Biochemist: The target is an Abi family protein from Bifidobacterium longum.

Target sequence: MKPAKTIDQIIGLMKKRGLAVTDEPRLRRALFDCNYYRLSGYFRSFQINPANGGNRFKTGTRDVDFLIPYMMDEELRNIILKGTAKVELALRSRFAYLLALDGNAYTNEKRSL

Starting minibinder: SPEEEFNKILETYKKILDELLDKFEKEIKKIDKKHGDDDKKFEKEAKKAAKELFKEFKELNKETEKLNRKVFKKYLNQ

Here is the predicted structure of the unmutated complex.
């Protein structure tokens, strides 16, 4: 039922829905790096009646309006991943089994934002 | 500006994380001086120090994410 849309097809739909694409390379990168559904968490506040299935963008909405917050969140996620790696390194040489006992206690990779 | 607030959040995160790791290393050195001859006592106290590091790291991540959500909401409400 649902053949995957290409990035070109997704951008085309967003344009048809009223999005002004002012930085297409950045929008392409965001679509390539994360799925459309996750990116929609950043642009739904710019849509008309999204709770009722509305998919048109409010007049004047630009891709950068949601791409900037998305990129801030991605940078924070990367910093936290690096922090997790530092904590793991500090513990690993002495306490490998402590990581096994505590499971996923210090990673936020799977948490919803 | 929201961008300045975000950059400050990142720099604060890095600084606090380095302090937590330094605190942990100092605590391990104290435990080693105190119980270096006794593997069971060393391991018990080192596990306690490790659990405290995990606790503080989780709180750092949680607070950092909260601050970032506030900056994100400012972008949405501009």
């Amino acid at each position: 039922m649902k053949p995957a849309k290409t990035i070109d097809q997704i951008i085309g739909l967003m344009k048809k829905r009223g999005l002004a694409v002012t930085d297409e390379p950045r929008l392409r990168r965001a679509l390539f790096d994360c799925n459309y559904y996750r990116l929609s968490g950043y642009f739904r506040s710019f849509q008309i009646n999204p709770a009722n299935g509305g998919n048109r963008f409010k007049t004047g909405t630009r891709d950068v309006d949601f791409l900037i917050p998305y990129m801030m969140d991605e940078e924070l996620r990367n910093i936290i991943l690096k922090g997790t790696a530092k904590v793991e390194l500090a513990l690993r040489s002495r306490f490998a089994y402590l990581l096994a006992l505590d499971g996923n206690a210090y990673t936020n990779e799977k948490r919803s934002l | 500006s929201p961008e300045e607030e975000f950059n400050k959040i990142l720099e604060t995160y890095k600084k606090i994380l380095d302090e937590l790791l330094d605190k942990f290393e100092k605590e391990i050195k104290k435990i080693d001086k105190k119980h270096g001859d006794d593997d069971k006592k060393f391991e018990k106290e080192a596990k306690k120090a490790a659990k405290e590091l995990f606790k503080e790291f989780k709180e750092l991540n949680k607070e950092t994410e909260k601050l970032n959500r506030k900056v994100f909401k400012k972008y949405l409400n501009q």

All structures and changes in binding here are computed predictions, not laboratory measurements.

What happens when the binder takes tyrosine 13 to lysine and phenylalanine 54 to tyrosine?

Structural biologist: That design scores far below the start. Originally, Tyr13 lies against target Ile79 and Ile80, and Phe54 against target Leu91 and Tyr106. The mutant cannot be placed reliably. A charge beside two isoleucines could be costly, but neither mutation is isolated.

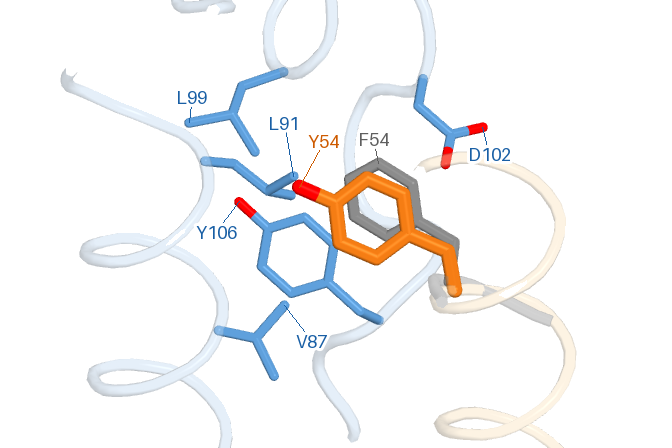
Phenylalanine 54 to tyrosine, overlaid on the earlier pose, with the old side chain gray, the new orange, and target residues including Leu91 and Tyr106 blue. Throughout, dashed lines are the polar contacts of just the one model drawn; a bond that most other predictions lack is treated as absent in the text.

Biochemist: Back on the starting binder, what about lysine 29 to aspartate with phenylalanine 42 to valine?

Structural biologist: It scores above the start, and both mutations carry forward. Lys29 has no stable partner, whereas Asp29 grazes target Arg94. Phe42 only brushes target Phe95, while Val42 settles against target Leu98, as binder Ile28 and Asp32 now do. A closer fit or a better charge match could explain the gain.

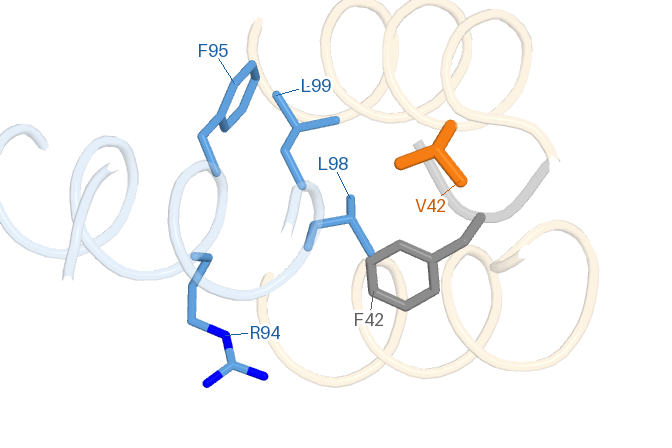
Phenylalanine 42 to valine, with target Arg94, Phe95 and Leu98.

Biochemist: How does leucine 10 to tyrosine fare on that binder?

Structural biologist: It scores below the best design so far. Tyr10 keeps leucine's contacts with target Glu75, Leu76 and Ile79 and adds a hydrogen bond to the Met72 backbone. However, binder Phe6 loses target Glu75 and Leu76, suggesting that the larger ring crowds its neighbor.

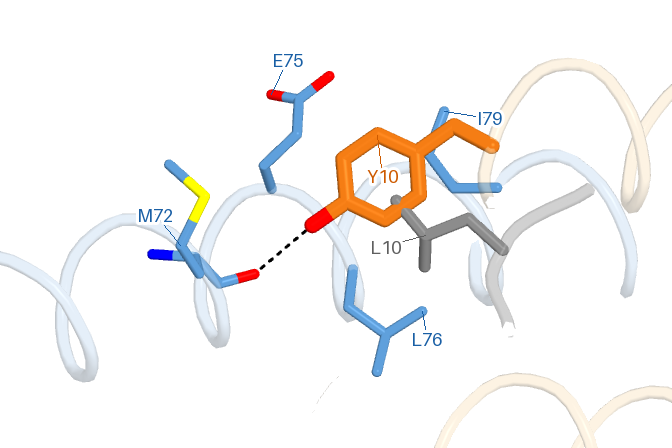
Leucine 10 to tyrosine, with target Met72, Glu75, Leu76 and Ile79.

Biochemist: And binder leucine 21 to tyrosine?

Structural biologist: That scores far below the best design so far. Leu21 rests on target Lys86 and Val87, but Tyr21 finds no lasting contact, and binder Leu17 comes away from target Gly83. The helices probably approach too closely here to accommodate tyrosine.

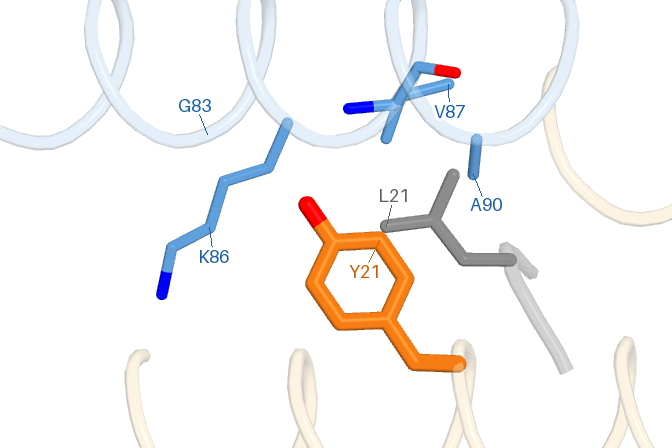
Leucine 21 to tyrosine, with target Gly83, Lys86 and Val87.

Biochemist: What does phenylalanine 72 to lysine do in the binder's second helix?

Structural biologist: The result scores above the best design so far and replaces it. Phe72 touches target Tyr42 and Pro69. Lys72 lies along target Pro69, Met72 and Asp73, forming a salt bridge with the aspartate, and binder Tyr75 gains a hydrogen bond to the target's Val64 backbone. A slimmer chain may fit better than the ring, with the charge pairing a possible bonus.

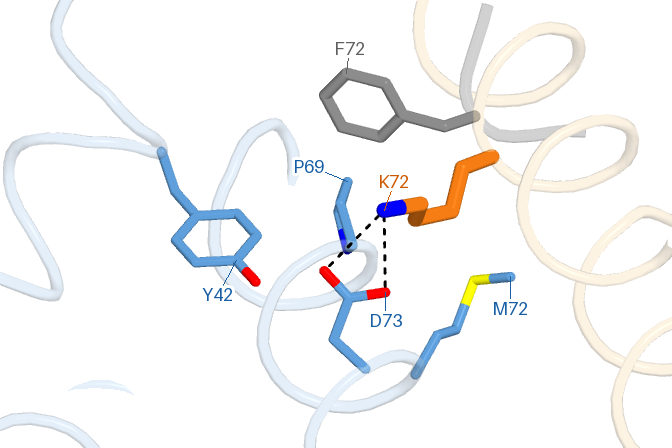
Phenylalanine 72 to lysine, with target Tyr42, Pro69, Met72 and Asp73.

Biochemist: Suppose that binder takes alanine 46 to phenylalanine and leucine 53 to methionine.

Structural biologist: It scores about level, so neither is kept. Position 46 meets target Phe95 with either side chain, and Met53 reaches target Leu91 as well as leucine's partner, Val87. The extra hydrophobic surface brings no apparent benefit.

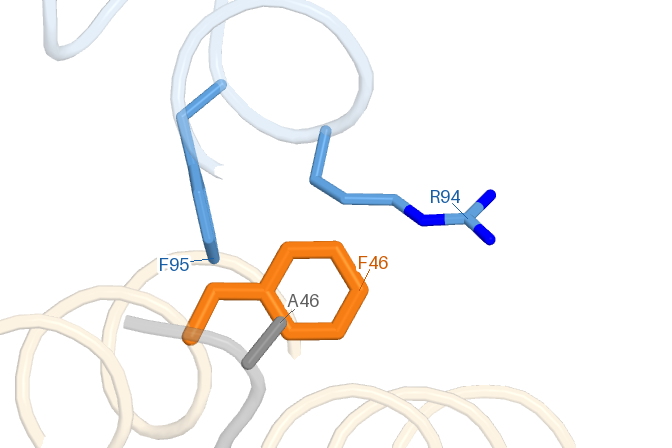
Alanine 46 to phenylalanine, with target Arg94 and Phe95.

Biochemist: What about binder phenylalanine 6 to asparagine with tyrosine 13 to tryptophan?

Structural biologist: This pair scores far below the best design so far. Phe6 normally covers target Met72 and Glu75, and Tyr13 covers target Ile79 and Ile80. No dependable arrangement emerges for the mutant, so lost packing at 6 and crowding at 13 are only guesses.

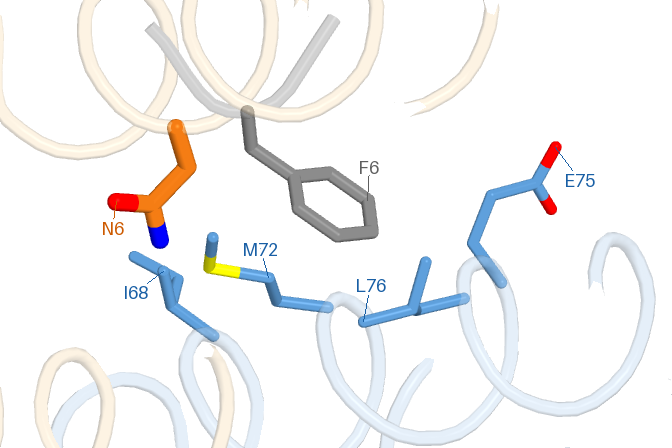
Phenylalanine 6 to asparagine, with target Met72 and Glu75.

Biochemist: And asparagine 61 to threonine with lysine 72 to phenylalanine in the binder?

Structural biologist: The design scores below the best so far. Position 61 touches target Ile80 either way. Phe72 retains target Pro69 but gives up Met72 and the Asp73 salt bridge. Given the earlier comparison of these two side chains, the reversal is the likely cause.

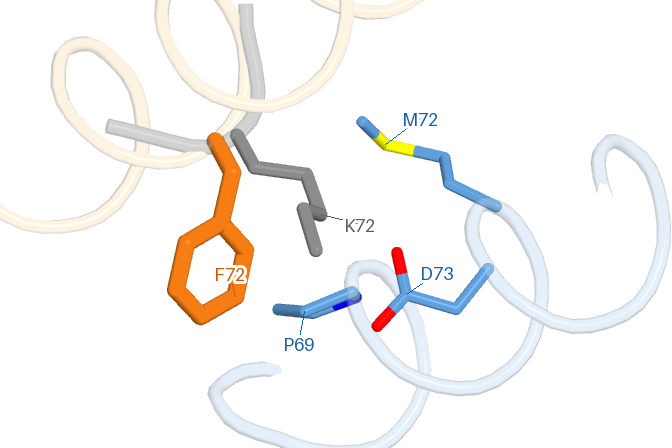
Lysine 72 to phenylalanine, with target Pro69, Met72 and Asp73.

Biochemist: How about binder phenylalanine 54 to tyrosine with lysine 72 to valine?

Structural biologist: It roughly ties the best design so far, which stays. Position 54 trades target Ala105 and Tyr106 for Val87, Leu91 and Lys110. Val72 touches only target Met72, while the backbone of binder Leu76 gains a hydrogen bond to target Ser45. The salt bridge thus seems dispensable in this combination.

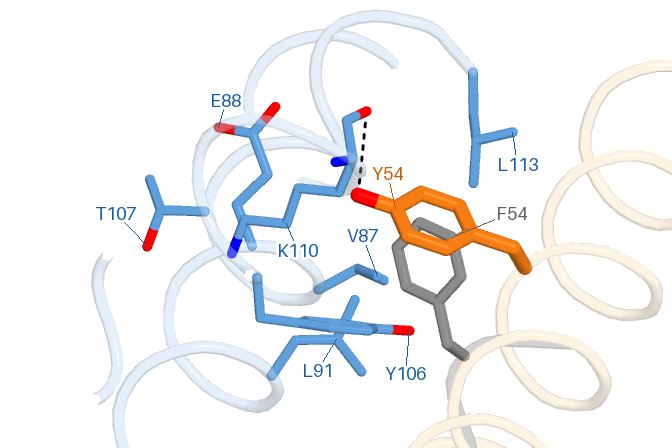
Phenylalanine 54 to tyrosine, with target Val87, Leu91, Tyr106 and Lys110.

Biochemist: What comes of binder glutamate 65 to phenylalanine and tyrosine 75 to proline?

Structural biologist: The design scores about the same and is set aside. Phe65 adds target Leu76 to the existing Ile80 contact. Pro75 loses tyrosine's hydrogen bond to target Val64 and its packing against Asp65, Ile68 and Pro69. Gain and loss may cancel, and proline may disrupt little so near the helix end.

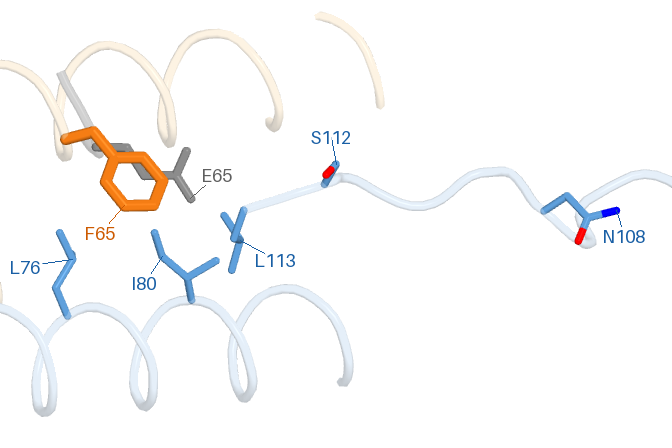
Glutamate 65 to phenylalanine, with target Leu76 and Ile80.

Biochemist: And binder phenylalanine 54 to asparagine with phenylalanine 57 to tyrosine?

Structural biologist: That scores on a par with the best design so far, and neither carries forward. Asn54 leaves target Ala105 and Tyr106 and only skims Val87 and Leu91. Tyr57 preserves the ring's packing on target Gly83, Thr84 and Val87, adding hydrogen bonds to Thr84 and the Ile80 backbone. These may merely repay the cost of burying a hydroxyl.

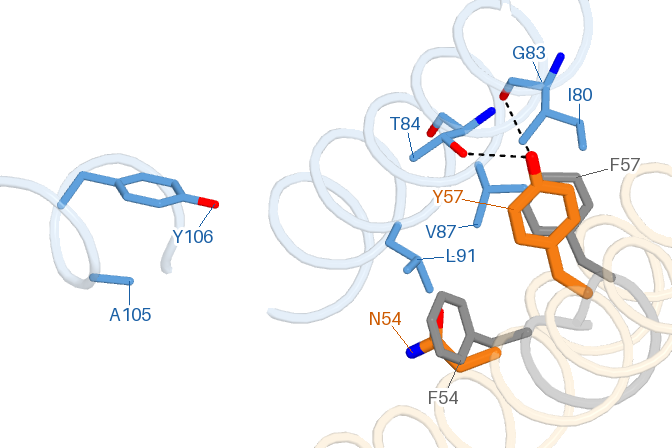
Phenylalanine 57 to tyrosine and phenylalanine 54 to asparagine, with target Ile80, Thr84, Val87 and Tyr106.

Biochemist: What about binder phenylalanine 54 to leucine alone?

Structural biologist: It also scores level, so Phe54 stays. Leu54 contacts target Leu91 instead of Ala105 and Tyr106, which suggests that the ring's contacts there are replaceable.

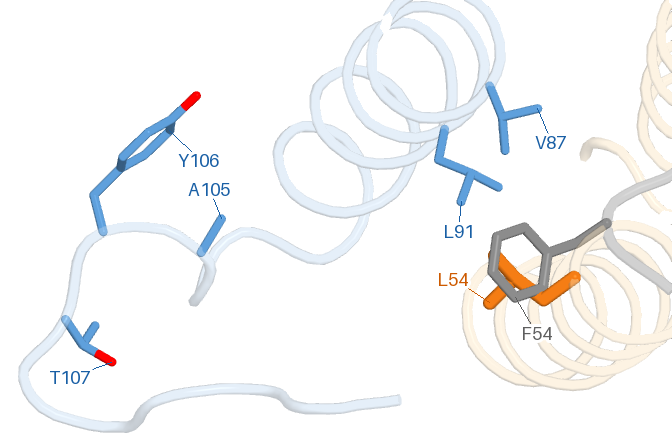
Phenylalanine 54 to leucine, with target Leu91, Ala105 and Tyr106.

Biochemist: How does the binder respond to asparagine 68 to phenylalanine and tyrosine 75 to arginine?

Structural biologist: It scores far below the best design so far. Phe68 lies against target Met72, Asp73 and Leu76 but cannot make asparagine's hydrogen bond to Asp73. Arg75 keeps the bond to target Val64, yet loses Asp65 and Pro69 and brings its positive charge near target Arg62. Either covering the aspartate or charge repulsion could be responsible.

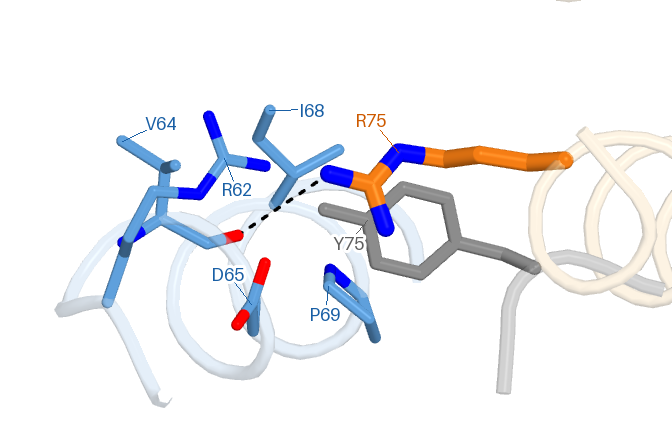
Tyrosine 75 to arginine, with target Arg62, Val64 and Ile68.

Biochemist: And binder glutamate 3 to phenylalanine with glutamate 65 to leucine?

Structural biologist: This scores above the best design so far, and both are kept. Glu3 hardly reaches target Arg26 and Ile68, whereas Phe3 sits against Ile68. Leu65 contacts target Ile80 as glutamate does, and binder Thr64 picks up target Leu76. Both mutations replace a charge with hydrocarbon beside an isoleucine, which plausibly helps, though their shares are unknown.

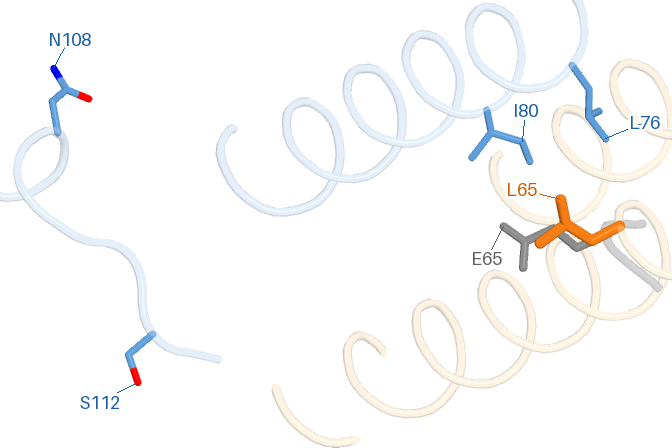
Glutamate 65 to leucine, with target Leu76 and Ile80.

Biochemist: On that binder, what do tyrosine 13 to phenylalanine and aspartate 18 to glycine do?

Structural biologist: The design scores about even and is not adopted. Phe13 covers target Ile79 and Ile80 just as tyrosine does, so the hydroxyl appears unnecessary. Gly18 gives up only a marginal contact with target Lys86.

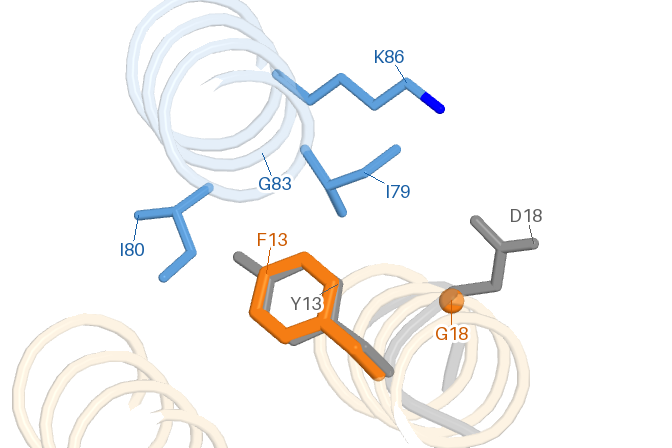
Tyrosine 13 to phenylalanine and aspartate 18 to glycine, with target Ile79, Ile80 and Lys86.

Biochemist: And binder glutamate 43 to lysine?

Structural biologist: It scores much the same, so Glu43 remains. Both side chains graze target Leu99, and lysine also brushes Asp102. The position is probably too peripheral for its charge to matter.

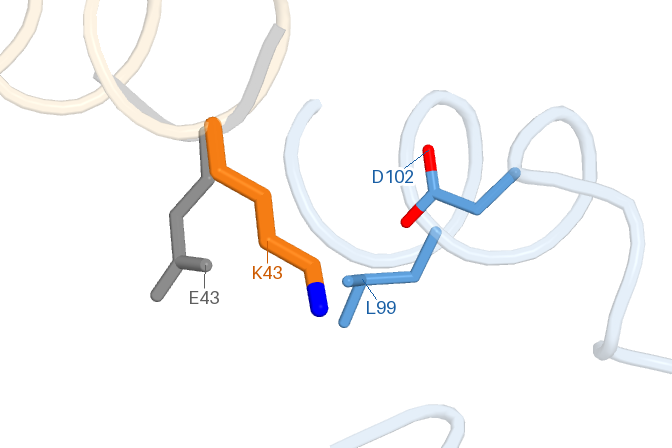
Glutamate 43 to lysine, with target Leu99 and Asp102.

Biochemist: What about binder asparagine 61 to tyrosine with leucine 65 to tyrosine?

Structural biologist: That scores far below the best design so far. Tyr61 turns a faint contact with target Ile80 into packing, and Tyr65 adds target Leu76 to Ile80. But the binder shifts: its Phe24 and Glu25 lose target Arg94, and its Ile28 loses target Leu98. Two large rings a turn apart may lever the distant contacts open.

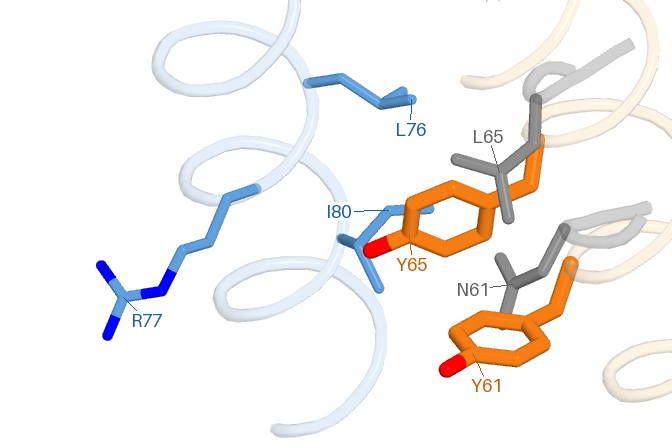
Leucine 65 to tyrosine and asparagine 61 to tyrosine, with target Leu76, Arg77 and Ile80.

Biochemist: And binder threonine 64 to leucine with asparagine 68 to phenylalanine?

Structural biologist: The pair scores far below the best design so far. Leu64 reaches target Ile80 in addition to Leu76, while binder Tyr13 loses that isoleucine. Phe68 touches target Met72 and Leu76 but forfeits the Asp73 hydrogen bond. Both designs containing Phe68 drop sharply, which implicates it without isolating it.

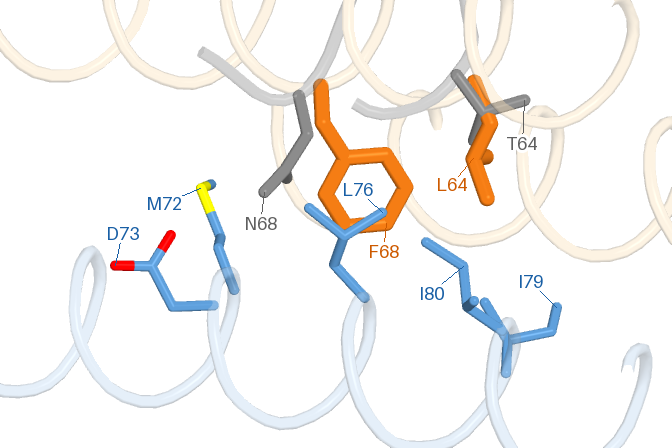
Asparagine 68 to phenylalanine and threonine 64 to leucine, with target Asp73, Leu76 and Ile80.

Biochemist: Which design is best overall?

Structural biologist: The one combining glutamate 3 to phenylalanine, lysine 29 to aspartate, phenylalanine 42 to valine, glutamate 65 to leucine and phenylalanine 72 to lysine. It scores far above the start, and its interface is predicted with confidence.

Final sequence: SPFEEFNKILETYKKILDELLDKFEKEIDKIDKKHGDDDKKVEKEAKKAAKELFKEFKELNKETLKLNRKVKKKYLNQ

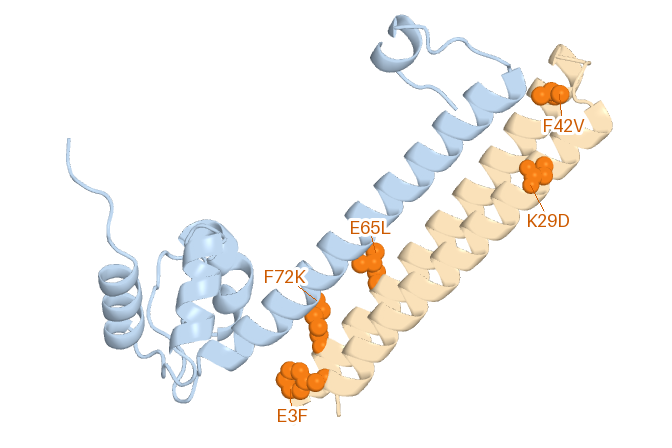
The final complex, with the target pale blue, the binder pale orange and the mutated side chains as orange spheres.

Biochemist: So what does this target want from a binder?

Structural biologist: The predictions favor a closely fitted hydrophobic face spanning both helices. On the first, binder Phe3, Phe6 and Leu10 cover target Ile68, Met72 and Leu76, tyrosine or phenylalanine at 13 covers target Ile79 and Ile80, and Leu21 meets target Val87. On the second, they favor valine at 42 against target Leu98, an aromatic ring at 57 over target Gly83, and leucine at 65 against target Ile80, though the valine and leucine each arrive with another mutation. Beside target Asp73, they favor a hydrogen-bonding asparagine at 68 and lysine over phenylalanine at 72.

Binder positions 43 and 54 appear tolerant. The predictions disfavor tyrosine at 10 or 21, tyrosines at both 61 and 65, and the combinations containing Phe68, Lys13, or Asn6 with Trp13. A larger side chain can add local contacts and still weaken predicted binding when contacts elsewhere are lost.